The binder covers a strand running through target T45, I46, Y47, I48 and P49, together with nearby Y10 and Y34 and the loops that carry F26, E44, P53 and V54. The target is a CarD-like/TRCF RNAP-interacting domain-containing protein from Eubacteriales.

Target sequence: MYQAGEFIVYGTNSVCRVESIGKPPFETEEDKLYYTLVPVTGTETIYIPTDSPVFTRPVISREKAEELINSIPDIEEDHFVCHSVRMANEHYQAALQSHDCEELVQLIKTVYAKSRRHGRRVSQVDQRYRKRAEELLNSELSVALGIPLKEVPAYINQRIGKLEKKTAKKTAE

Starting nanobody (VHH): QLQLVESGGGLVQAGGSMRLSCAASRNTVDLSVGWHRQAPGKQRELVAKIYRGITDYADSVKGRFTISRDNTKNTVYLQMNSLKVEDTAVYYCAAENPPIGAYYWGQGTQVTVSS

Numbering is sequential along each chain and follows no antibody scheme. All structures and binding outcomes are computed predictions, not measurements.

In the starting model, binder Y103 in CDR3 and framework W105 form backbone-to-backbone hydrogen bonds with target Y47 and T45, respectively, and both lie against target F26. Each round edits the incumbent, the best design so far.

Round 1 introduces G101Y, and predicted binding is far weaker than the incumbent's. Binder G101 in CDR3 only grazes target Y34, Y47 and P49, and the tyrosine variant cannot be placed reliably. A ring may be too bulky for this part of the loop.

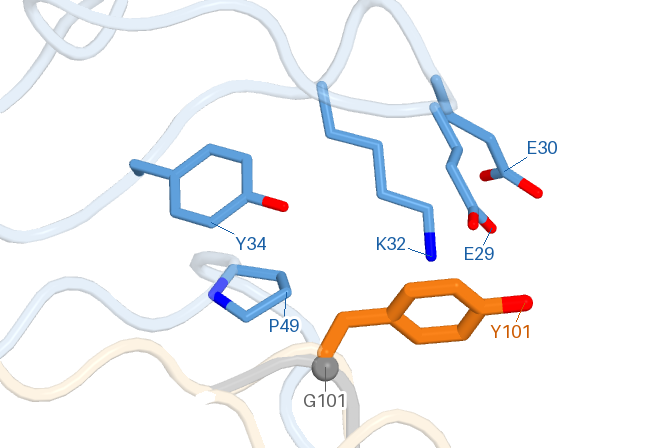
G101Y beside target K32, Y34 and P49, with the old side chain gray, the new one orange and target residues blue. Each close-up shows one of several predicted models, with close polar atoms joined by dashes; the description keeps to bonds found in a majority of the models.

In round 2, the binder bearing I100W is predicted to fall far short of the incumbent. Binder I100 rests on target P53 and V54, whereas the variant has no dependable docking. This small nonpolar patch may not accommodate an indole.

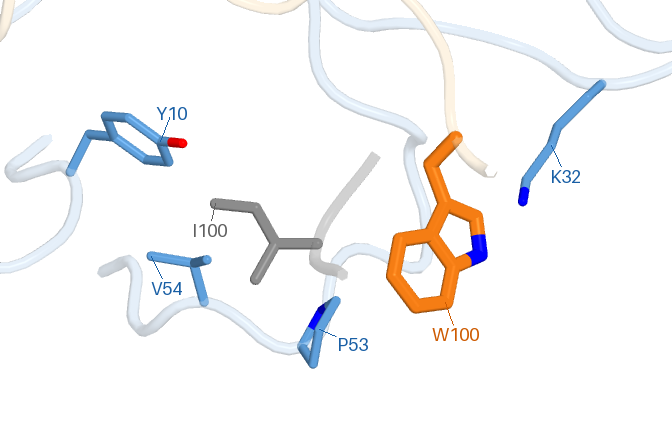
I100W laid onto the earlier pose, near target P53 and V54.

With A102Y in place in round 3, the binder is expected to underperform by a wide margin. Binder A102 lightly brushes target Y10, Y47 and I48, and tyrosine leaves the complex poorly defined. Sparse contact need not mean spare room.

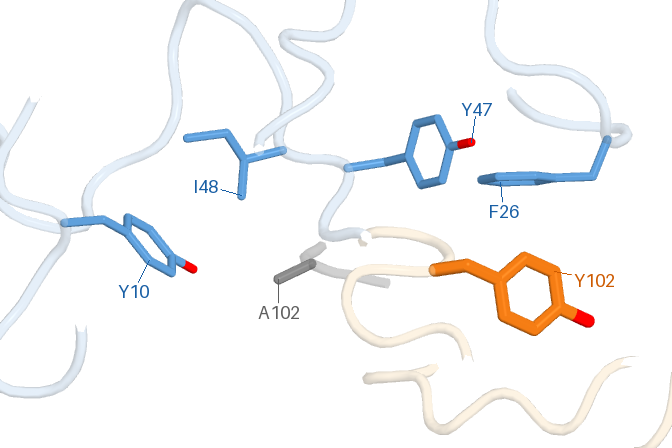
A102Y laid onto the earlier pose, near target Y10, Y47 and I48.

Round 4 makes the edit Y103I, and the computed outcome is a steep decline. Binder Y103 lies against target F26, T28 and Y34, while the isoleucine variant finds no convincing position. Losing the flat ring probably costs packing against these largely aromatic neighbours.

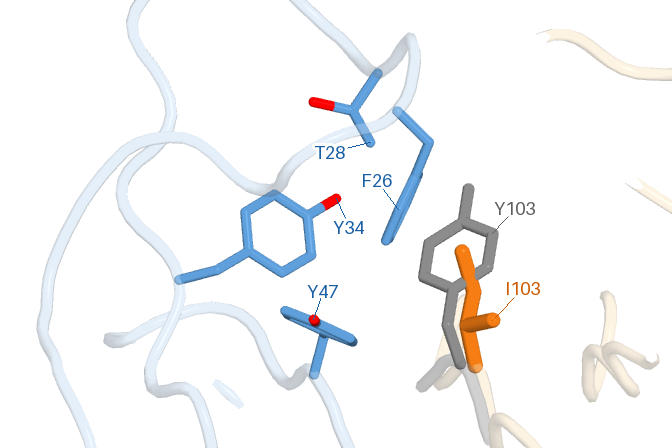
Y103I laid onto the earlier pose, near target F26, T28, Y34 and Y47.

In round 5, Y103L seems to strongly disfavor the modelled complex. The tyrosine's contacts again give way to an uncertain placement. Since leucine lacks isoleucine's branch next to the backbone, the missing ring is the likelier common cause.

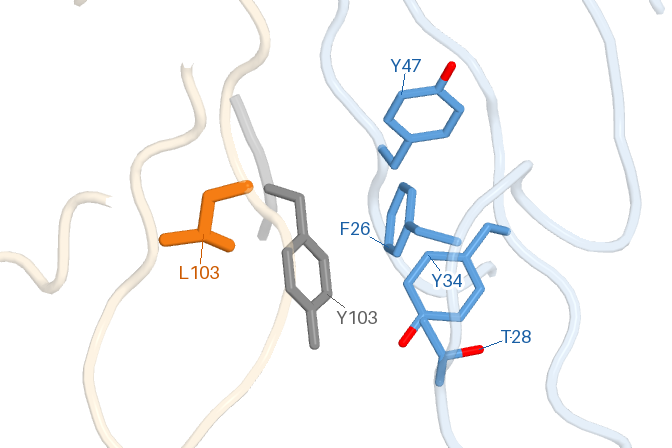
Y103L laid onto the earlier pose, near target F26, T28, Y34 and Y47.

Round 6 assesses Y103W, whose predicted binding is stronger than the incumbent's, and the edit is carried forward. Binder W103 keeps the backbone hydrogen bond with target Y47 and the contact with F26, but no longer leans on T28 or Y34. The broader ring may fit F26 better, although the contacts alone do not explain the gain.

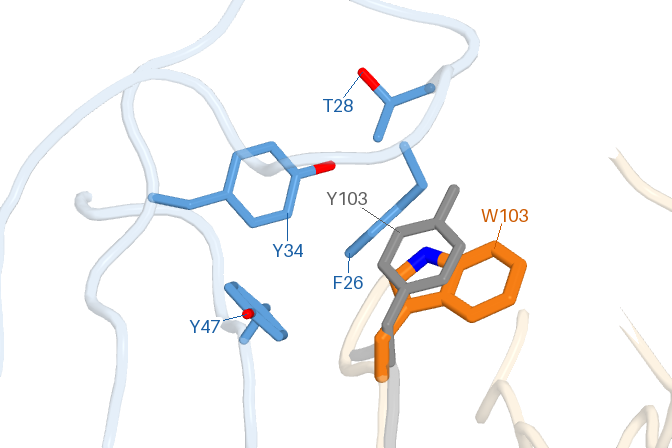
Y103W beside target F26, T28, Y34 and Y47.

In round 7, the binder bearing I100T is predicted to underperform the incumbent. Threonine retains target V54 and adds a backbone hydrogen bond to S52, but gives up P53. Elsewhere, binder Q3 comes to rest on target E44. These additions apparently do not make up for isoleucine's nonpolar packing.

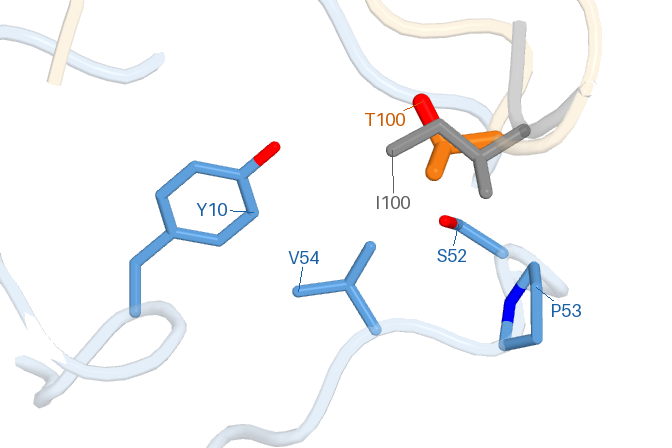
I100T beside target S52, P53 and V54.

With A102W in place in round 8, modelled binding falls far below the incumbent's. Alanine's light contact with target Y10, Y47 and I48 is replaced by no trustworthy arrangement. As with tyrosine, crowding is a plausible cause.

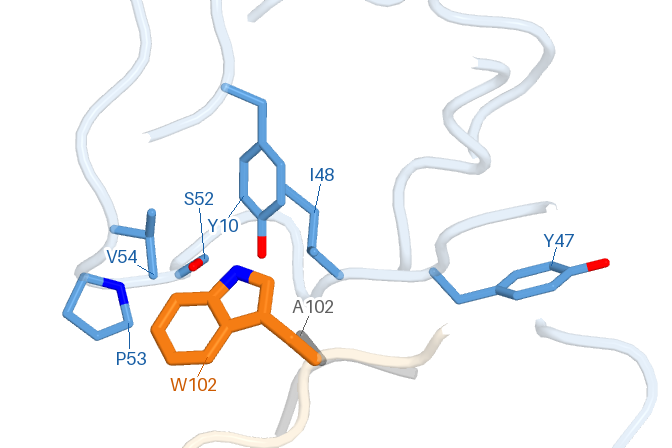
A102W laid onto the earlier pose, near target Y10, Y47 and I48.

Round 9 makes the edit Y104I, and the prediction is a large decline. Binder Y104 in CDR3 lies on target I46, and the variant cannot be docked with confidence. Isoleucine is hydrophobic, but may lack the reach and flat face needed to cover this side of the strand.

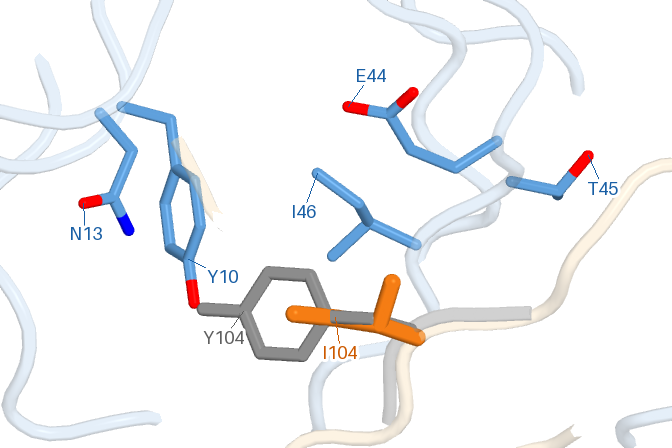
Y104I beside target Y10, E44 and I46.

In round 10, W103S appears to heavily disfavor the computed complex. The incumbent's tryptophan meets target F26 and pairs with the Y47 backbone, whereas the serine variant has no reliable placement. Serine can offer the same backbone groups, so the pairing probably needs side-chain support.

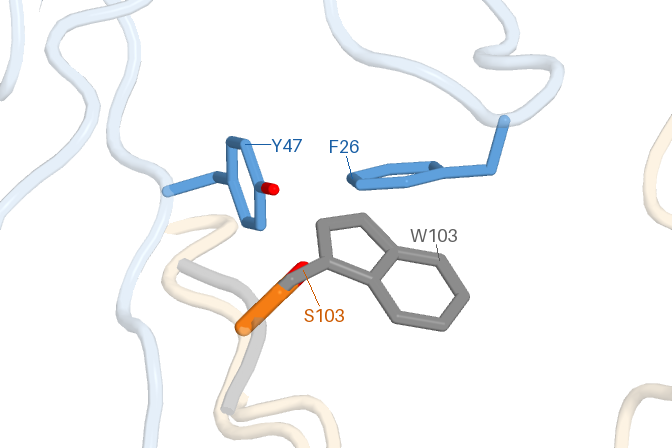
W103S laid onto the earlier pose, near target F26 and Y47.

Round 11 assesses P98L, whose predicted binding exceeds the incumbent's, so it joins Y103W. Neither residue at this CDR3 position touches the target consistently, but binder Y104 gains a hydrogen bond to target Y10. The effect is presumably indirect, with the removal of proline's backbone constraint letting the loop settle differently.

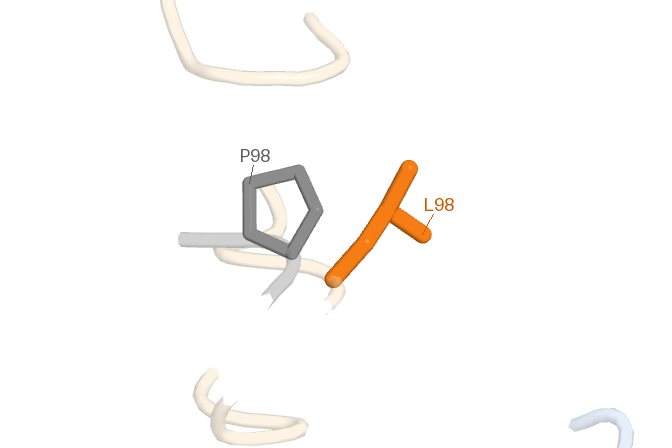
P98L, with no target residue close enough to be drawn.

In round 12, the binder bearing G101N is predicted to outperform the incumbent and replaces it. Where glycine only skims the target, asparagine sits against P49, although the hydrogen bond between binder Y104 and target Y10 disappears. A compact polar side chain seems to fit where tyrosine does not.

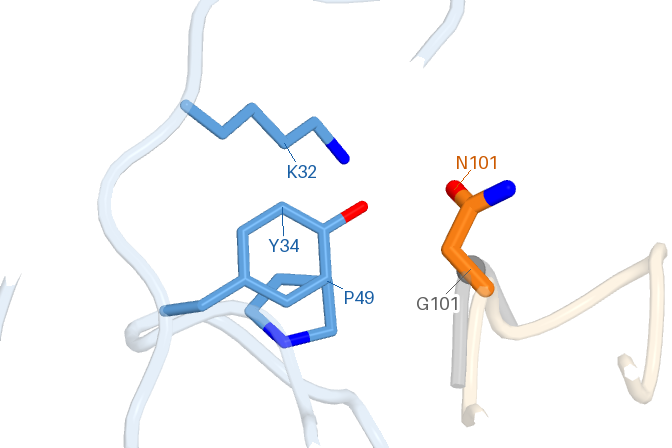
G101N beside target K32, Y34 and P49.

With N101I in place in round 13, the binder is expected to do far worse than the incumbent. Asparagine's contact with target P49 gives way to an ill-defined complex. The two side chains are similar in size, which points to isoleucine's early branching or lack of polarity. Glycine and asparagine also adopt backbone angles that isoleucine resists.

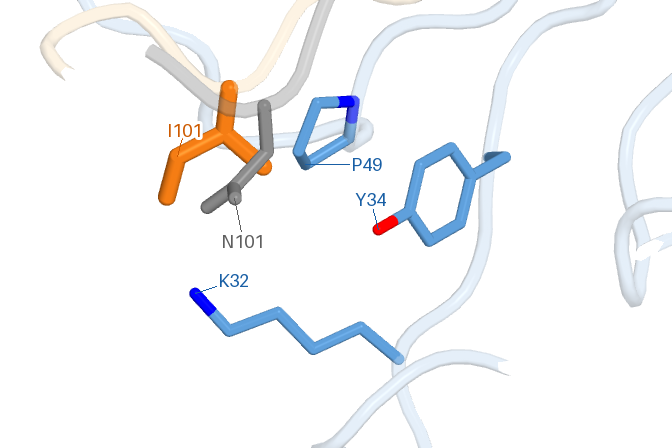
N101I beside target K32, Y34 and P49.

Round 14 makes the edit Y104I on the updated incumbent, and predicted binding declines. Isoleucine contacts target E44 instead of I46, and binder Q1 loses its backbone hydrogen bond to target N13. The penalty is smaller than in round 9, suggesting that the loop carrying P98L+G101N tolerates the edit better.

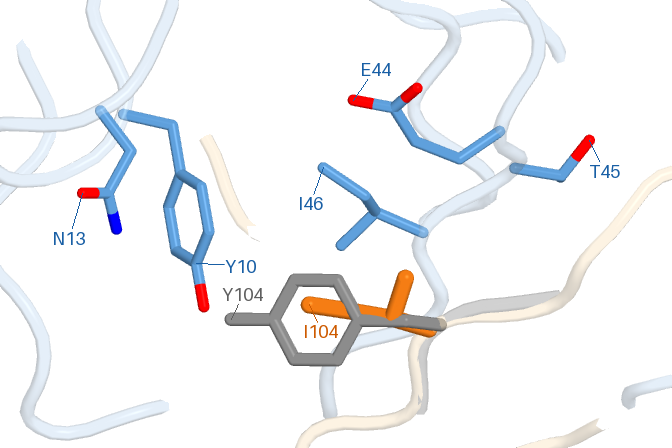
Y104I beside target N13, E44 and I46.

In round 15, Y104P seems to sharply disfavor the modelled complex. The ring that covers target I46 is gone, and no credible docking emerges. Proline may also distort the backbone between binder W103 and W105, both of which pair with the target strand.

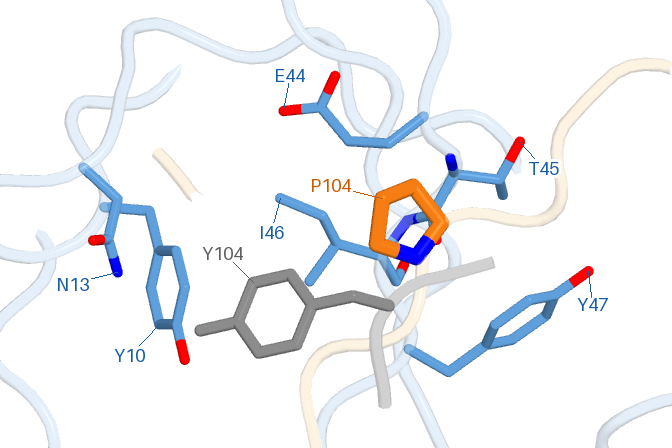
Y104P laid onto the earlier pose, near target T45, I46 and Y47.

Round 16 assesses Y104N, whose predicted binding is far weaker than the incumbent's. Tyrosine's packing on target I46 shrinks to glancing contact with E44, T45 and I46, and binder Q1 again loses its bond to target N13. Asparagine is probably too short and polar to cover I46.

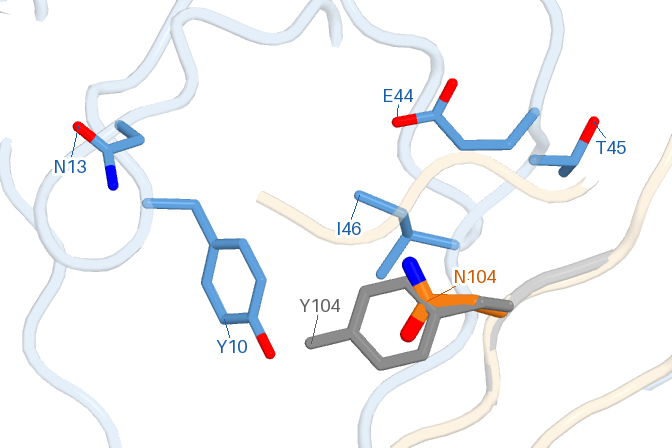
Y104N beside target N13, E44, T45 and I46.

The best design overall is P98L+G101N+Y103W, with a confidently modelled interface and predicted binding far better than at the start.

Final sequence: QLQLVESGGGLVQAGGSMRLSCAASRNTVDLSVGWHRQAPGKQRELVAKIYRGITDYADSVKGRFTISRDNTKNTVYLQMNSLKVEDTAVYYCAAENLPINAWYWGQGTQVTVSS

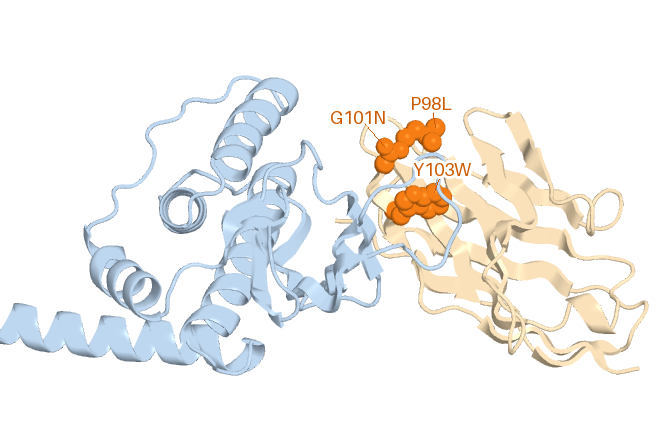
The final complex, with the target pale blue, the binder pale orange and the side chains of P98L+G101N+Y103W as orange spheres.

The predictions favor a binder that pairs its backbone with target T45 and Y47 and flanks that pairing with aromatic rings. Binder W103 and W105 both lie on target F26 and Y47, and binder Y104 covers target I46. Framework contacts, untested by any edit, also include binder Q1 with target N13 and R132, and binder Q107 with target T43.

Earlier in CDR3, the predictions favor a medium nonpolar side chain, isoleucine, at binder position 100 against target P53, and a compact asparagine at 101 against target P49. They also prefer a small alanine at binder position 102, and leucine over proline at 98 despite its lack of steady contact. They argue against large rings at binder positions 100 to 102, threonine at 100, isoleucine at 101, and non-aromatic replacements at 103 or 104.